Student: An exposed leucine, flanked by glutamates on a helix, sits in the middle of this site on arsenate reductase from Pseudomonadota.

The target sequence is: MAVTIWHNAACSNSRGALKLIRDAGFDPVVIDYLDSPPDVAMLRQVLAESGLDAQALVRSKEAQFAELGLDGADENTLLAAMAAHPRLINRPVVRTPKGTRLCRPPETVLEIL

The starting nanobody is: EVQLVESGGGVVQPGGSLRLSCAASGFTSSIRVMYWYRQAAGIERELIASINRDGFIYYVDSVKGRFTISRDNSENTMYLQMNSLRAEDTGLYYCAASAYLGGSPNPQLYWGQGTLVTVSS

Here is the predicted structure of the unmutated complex.
């Protein structure tokens, strides 16, 4: 089974989810989404797979969220912003054959393994 | 209201066994994962075992082969059979559950009150 994690090593939730995936016996594809960001199509696919809306996926605590005036923005605007500015993407996103989850807290990943 | 109630804790000697139970009630949607955590004095809670809705089971290395998690979906009850208990297994054992309640797009983690396990020689 393929397991993919959008990973940020500076984030404790991201490190925790990765540890759980590996401890559970999986060898995940680790994507540095800050360096290799998803495009809008991939972000839409993640929303569809997870049941999240764009407001749940965007990291509104980032200074860039306020700087770009994203408060109250519609879904298309948020998706475009996240694709252009990947710091705005909340993490970690984990995708498996069983589903896609934003794993905050990290233990959420165990639902889809 | 959601509720998780642990039972089965007690005092045992090293090498002994205990069976913990966690009864879940008040959940309006199915529970996606149920967890056992352990908290020793002065240490943060650690995840030690889980079972998801599909039956996938996770154990931390320190309990593999000694602890067995199981779930009775008809009664919404989880169990932890603890064998070959050691002094380092002493602690407060918490049941937790992940569920999507109230229309939230993210799962919420719900906690029981804990049941005390003491392993002493």
């Amino acid at each position: 089974m393929a397991v993919t994690i959008w990973h940020n090593a500076a984030c404790s939730n991201s490190r925790g989810a990765l540890k759980l995936i590996r401890d559970a016996g999986f060898d995940p594809v680790v994507i540095d989404y800050l360096d290799s960001p998803p495009d809008v199509a991939m972000l839409r696919q993640v929303l569809a797979e997870s049941g999240l809306d764009a407001q749940a996926l965007v990291r509104s605590k980032e200074a860039q969220f306020a700087e770009l005036g994203l408060d109250g923005a519609d879904e298309n605007t948020l998706l475009a912003a996240m694709a252009a500015h990947p710091r705005l993407i909340n993490r970690p996103v984990v995708r498996t054959p069983k589903g896609t989850r934003l794993c905050r807290p990290p233990e959420t990943v165990l639902e889809i393994l | 209201e959601v509720q998780l109630v642990e039972s089965g804790g007690g005092v045992v000697q090293p090498g002994g066994s205990l069976r913990l139970s966690c009864a879940a009630s008040g959940f309006t949607s199915s529970i996606r994962v149920m967890y056992w955590y352990r908290q020793a004095a002065g240490i943060e809670r650690e995840l030690i075992a889980s079972i998801n809705r599909d039956g996938f089971i996770y154990y931390v290395d320190s309990v593999k082969g000694r602890f067995t998690i199981s779930r009775d979906n008809s009664e919404n009850t989880m169990y932890l059979q603890m064998n070959s208990l050691r002094a380092e297994d002493t602690g407060l054992y918490y049941c937790a559950a992940s569920a999507y309640l109230g229309g939230s797009p993210n799962p919420q983690l719900y906690w029981g009150q804990g049941t005390l396990v003491t392993v002493s020689s």

How should I read the comparisons?

Tutor: All structures and binding outcomes here are computed predictions, not laboratory measurements. Each round edits the current lead, the best design so far, and is judged against it. Numbering is sequential along each chain, with no antibody scheme.

Student: The first edit is F56L, in the binder's CDR2. Phe56 rests against the target's Ala24, Phe26 and Leu113. Can leucine do that job?

Tutor: The edit is predicted to be severely damaging, leaving no reliable bound arrangement. Leucine is hydrophobic too, but probably cannot cover this patch as a flat ring does.

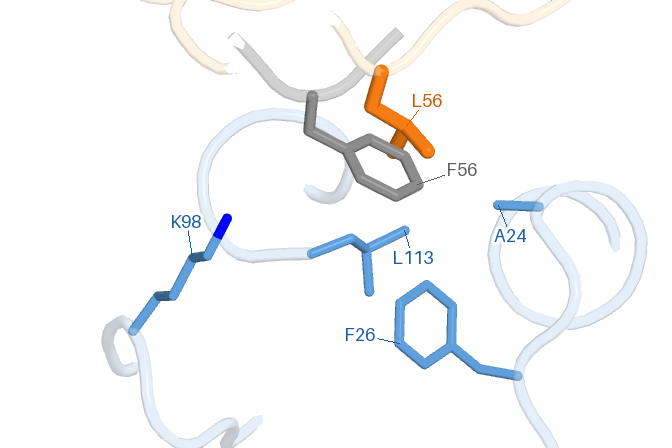
F56L beside target Ala24, Phe26 and Leu113, with the old side chain gray, the new one orange and target residues blue. Only one of the repeated predictions is pictured each time, with dashes for its possible hydrogen bonds; the text counts only contacts that most of the models share.

Student: What about Y100R in CDR3, where Tyr100 hydrogen-bonds to the target's Arg101?

Tutor: The modelled interface deteriorates sharply, and the binder's placement becomes uncertain. A likely reason is that the edit replaces a hydrogen-bonding partner of Arg101 with a positive charge that repels it.

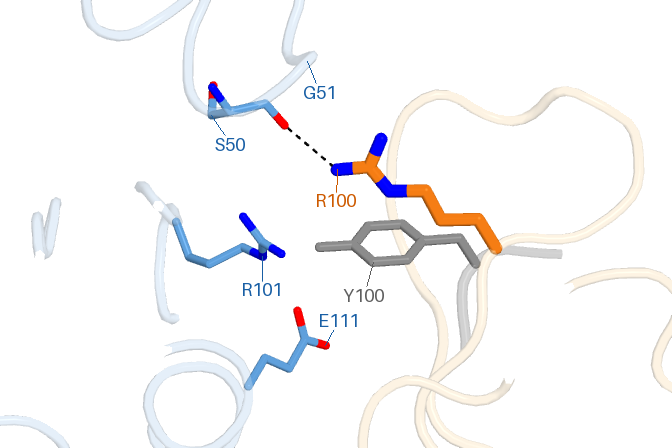
Y100R with target Ser50, Gly51, Arg101 and Glu111.

Student: Tyr58 in CDR2 lies against the target's Leu20 and Leu110. How does Y58D fare?

Tutor: It is predicted to be very damaging, with no trustworthy contacts to read. Aspartate is short and charged, so it presumably leaves those leucines uncovered while bringing a charge toward a greasy surface.

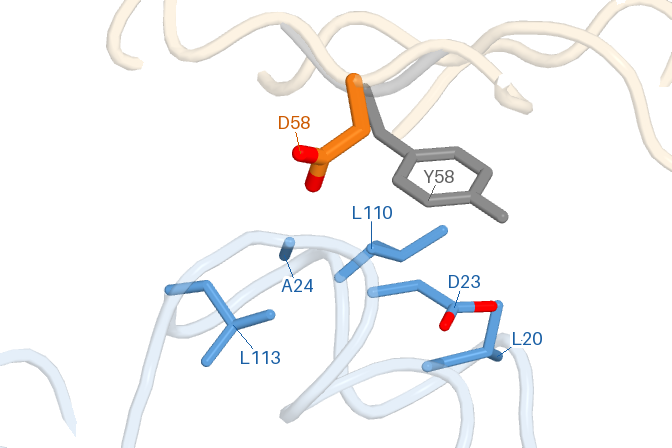
Y58D overlaid on the earlier pose, near target Leu20, Asp23, Ala24 and Leu110.

Student: F56Y adds a hydroxyl to the ring that meets target Ala24, Phe26 and Leu113. What follows?

Tutor: A large deterioration of the modelled interface. No convincing complex emerges even though the ring remains, perhaps because the hydroxyl finds neither room nor a polar partner.

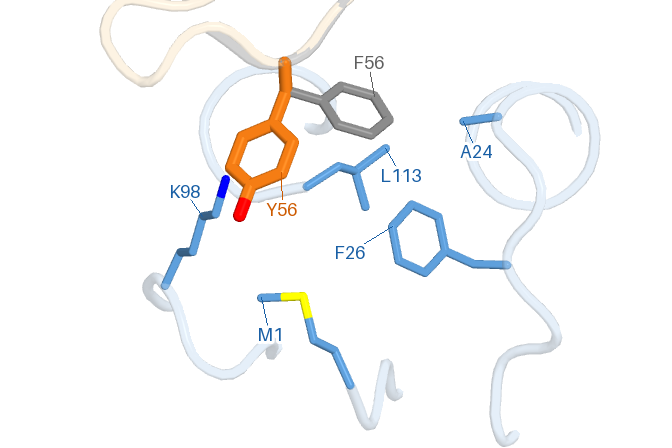
F56Y overlaid on the earlier pose, among target Ala24, Phe26, Lys98 and Leu113.

Student: The binder's Ser50, in CDR2, only grazes target Leu110. What does S50W do?

Tutor: Tryptophan is predicted to be highly damaging, and the binder has no clear seat. A light contact need not mean spare room, and the bulky indole may hold the surfaces apart.

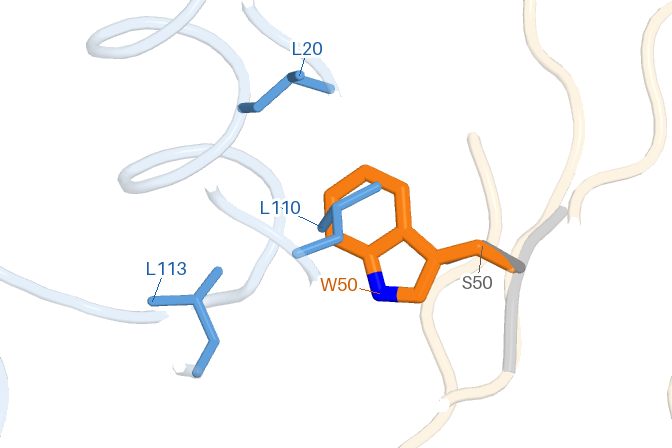
S50W overlaid on the earlier pose, facing target Leu20, Leu110 and Leu113.

Student: And F56I, where phenylalanine touches the target's Ala24, Phe26 and Leu113?

Tutor: The modelled interface deteriorates greatly, with no dependable placement. Isoleucine branches close to the backbone and probably lacks the ring's reach and shape.

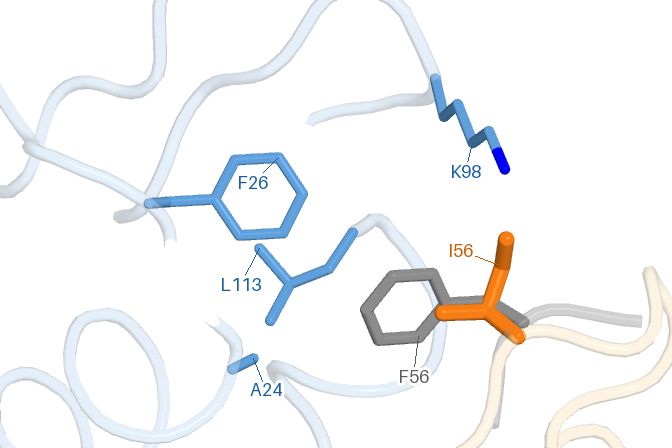
F56I with target Ala24, Phe26, Lys98 and Leu113.

Student: Asn52 in CDR2 hydrogen-bonds to the backbone of target Leu110, Glu111 and Leu113. What happens with N52F?

Tutor: That edit is predicted to be strongly damaging, and the bound geometry is unresolved. A small amide suits the exposed backbone at a helix end. Phenylalanine cannot make those bonds, which probably explains the loss, along with its bulk.

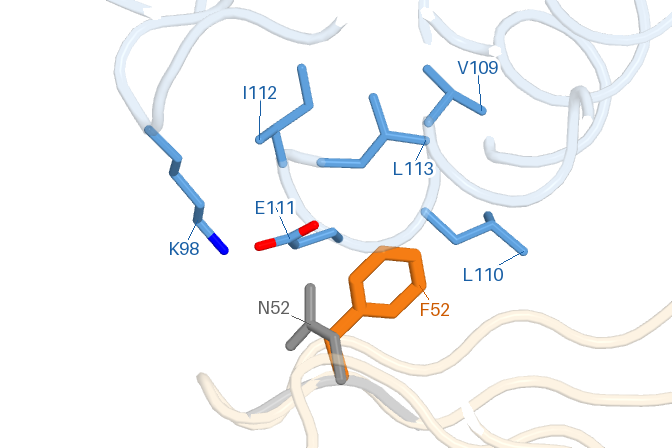
N52F overlaid on the earlier pose, beside target Leu110, Glu111 and Leu113.

Student: In CDR1, Tyr35 leans on target Glu107 and hydrogen-bonds to its backbone. How does Y35R compare?

Tutor: The modelled interface deteriorates badly, and no credible docking remains. Arginine might seem a natural partner for glutamate, but its flexible chain probably cannot reproduce a rigid ring holding a hydroxyl against the backbone.

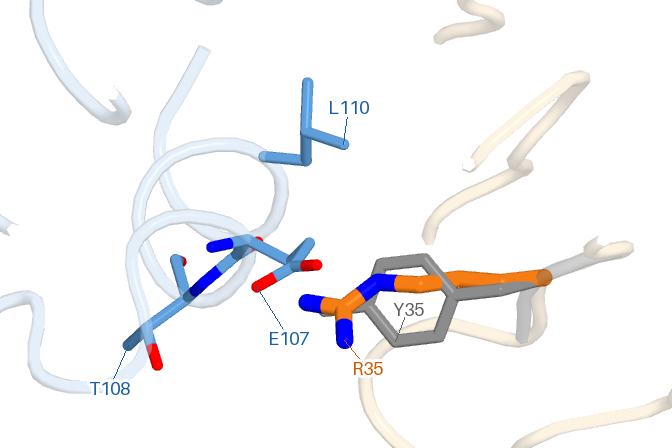
Y35R overlaid on the earlier pose, near target Glu107, Thr108 and Leu110.

Student: F56W offers a larger ring to target Ala24, Phe26 and Leu113. What is the result?

Tutor: It is predicted to be severely damaging, and the binder cannot be placed with confidence. Tryptophan may be too large, suggesting that fit matters here beyond aromatic character.

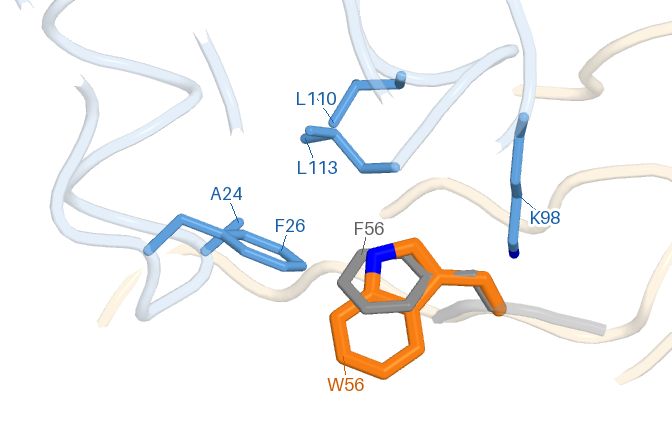
F56W overlaid on the earlier pose, among target Ala24, Phe26, Leu110 and Leu113.

Student: Y35F removes the hydroxyl that bonds to the backbone of target Glu107, keeping the ring that lies against it. How does that go?

Tutor: The modelled interface plainly deteriorates, though less than with arginine, and the new contacts are uncertain. Together, the two edits suggest that both hydroxyl and ring contribute. The starting design is still the current lead.

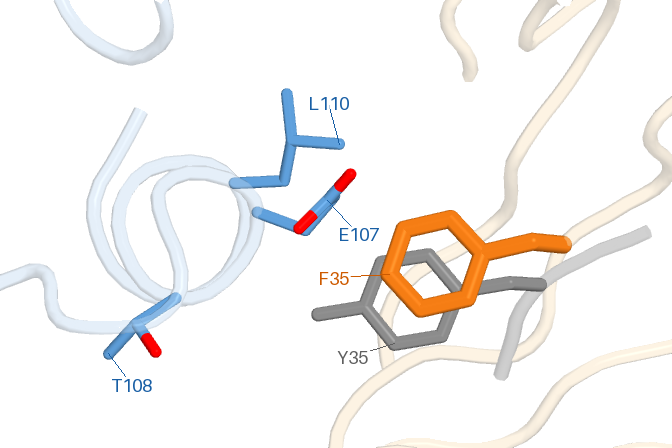
Y35F with target Glu107, Thr108 and Leu110.

Student: The binder's Pro105, in CDR3, touches target Ala56. What does P105Y bring?

Tutor: It is predicted to be strongly advantageous, and this variant becomes the current lead. Tyr105 lies against the target's loop residues Gly51 and Leu52, while the binder's Leu109 gains contact with target Glu107. The broad ring may cover the loop better, and removing proline may also let CDR3 settle differently. This edit cannot separate those effects.

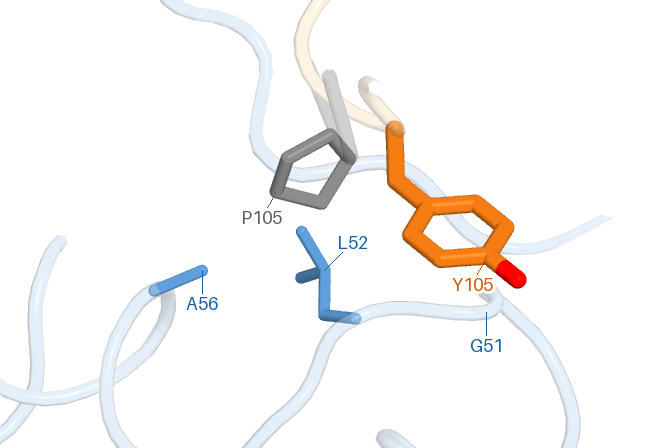
P105Y with target Gly51, Leu52 and Ala56.

Student: With Tyr105 carried forward, what about S50F, at the binder serine that brushes target Leu110?

Tutor: The modelled interface deteriorates steeply, without a well-defined complex. As with tryptophan, the likely trouble is too little space for a ring.

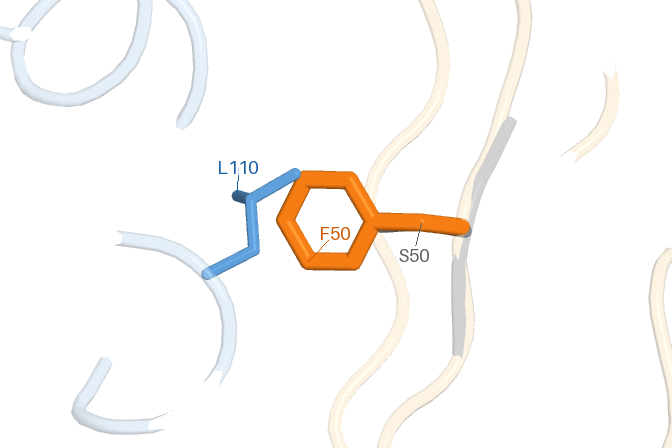
S50F overlaid on the earlier pose, next to target Leu110.

Student: How does F56I behave in this background, replacing the ring against target Ala24, Phe26 and Leu113?

Tutor: Again it is predicted to be very damaging, with the binder's position in doubt. The gain in CDR3 apparently cannot make up for losing that ring.

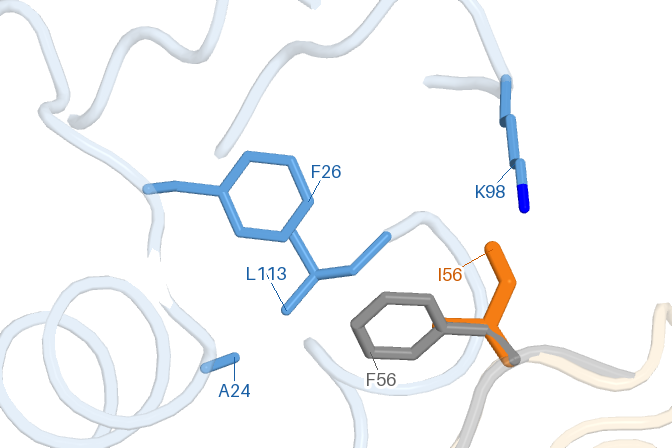
F56I overlaid on the earlier pose, near target Ala24, Phe26, Lys98 and Leu113.

Student: N52Y puts a ring with a hydroxyl where asparagine bonds to the backbone of target Leu110, Glu111 and Leu113. What comes of it?

Tutor: The modelled interface deteriorates heavily, and no reliable contacts emerge. Tyrosine can hydrogen-bond, but its hydroxyl probably sits too far out to stand in for the compact amide.

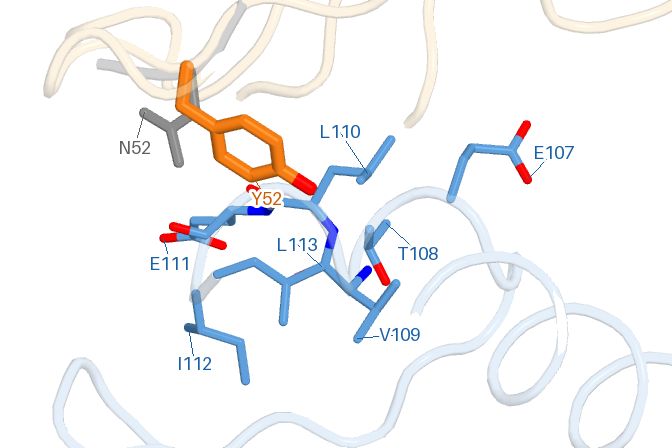
N52Y overlaid on the earlier pose, along target residues Glu107 to Leu113.

Student: And F56Y on the current lead, at the same patch of target Ala24, Phe26 and Leu113?

Tutor: Here too, tyrosine is predicted to be highly damaging, giving no settled binding mode. Seeing this in both backgrounds supports the idea that the patch cannot accommodate the hydroxyl.

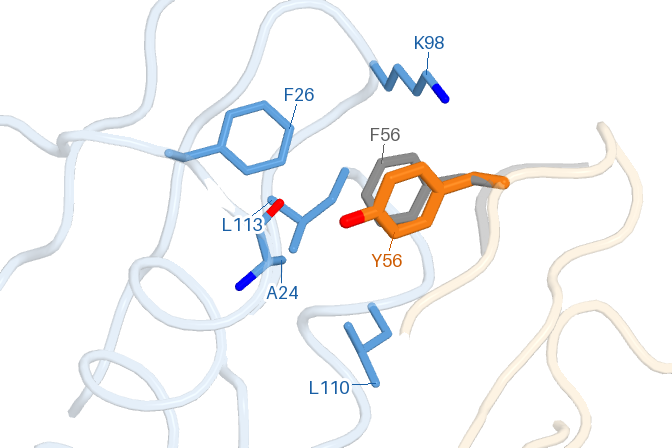
F56Y overlaid on the earlier pose, beside target Ala24, Phe26, Leu110 and Leu113.

Student: F56G removes the side chain facing those three target residues altogether. What does that do?

Tutor: The modelled interface deteriorates drastically, and the binder finds no definite position. Glycine presumably leaves the hydrophobic patch bare and may loosen CDR2 as well.

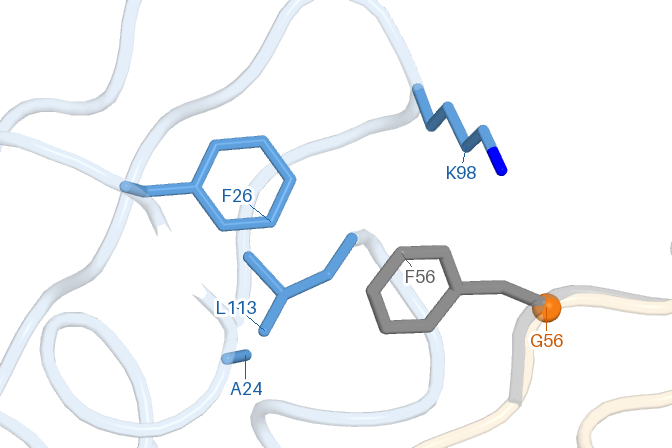
F56G overlaid on the earlier pose, with target Ala24, Phe26, Lys98 and Leu113.

Student: The binder's Leu109, in CDR3, now contacts target Glu107. How does L109F fare?

Tutor: The modelled interface clearly improves, and the edit joins the current lead. Phe109 keeps the contact with Glu107 and also reaches the target's Pro105, while the binder's Tyr100 gains packing against target Glu111. Aromatic rings often sit well against proline, which plausibly contributes here.

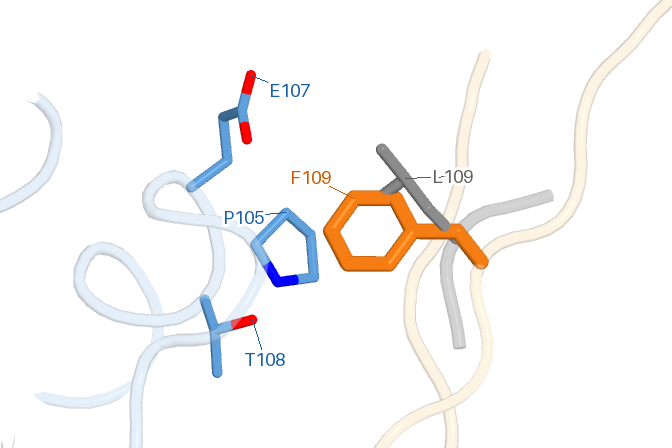
L109F with target Pro105, Glu107 and Thr108.

Student: Which design comes out best overall?

Tutor: The one carrying P105Y and L109F. It ranks far above the start, and its interface is predicted with confidence.

Its sequence is: EVQLVESGGGVVQPGGSLRLSCAASGFTSSIRVMYWYRQAAGIERELIASINRDGFIYYVDSVKGRFTISRDNSENTMYLQMNSLRAEDTGLYYCAASAYLGGSYNPQFYWGQGTLVTVSS

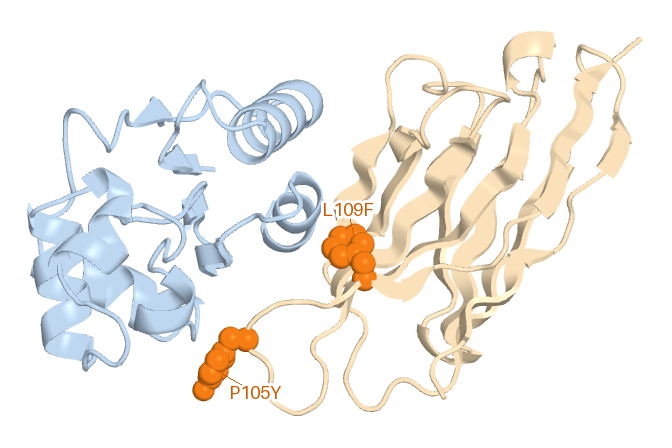
The whole final complex, with the target pale blue, the binder pale orange and the side chains that differ from the start as orange spheres.

Student: So what does this target want from a binder?

Tutor: The predictions favor closely fitted rings around a precise polar core. On the binder, that means phenylalanine at 56 for target Ala24, Phe26 and Leu113, and tyrosine at 58 for the surface around target Leu20 and Leu110. Asn52 supplies a small amide, and Tyr35 a ring-mounted hydroxyl, for bonds to the target's backbone. In CDR3, the predictions favor Tyr100 bonding to target Arg101 and Glu111, Tyr105 over target Gly51, and Phe109 against target Pro105 and Glu107.

The modelled interface also has salt bridges from binder Arg32 to target Glu111 and from binder Asp54 to target Lys98. Binder Val33 touches target Leu110 and Glu111, and framework Tyr37 hydrogen-bonds to target Glu107, though no round tests these four binder positions.

The predictions argue against reshaping Phe56, even conservatively, putting large rings at binder positions 50 or 52, or dropping the hydroxyl of Tyr35. They also disfavor the charged replacements tried for the tyrosines: aspartate at 58 and arginine at 35 or 100.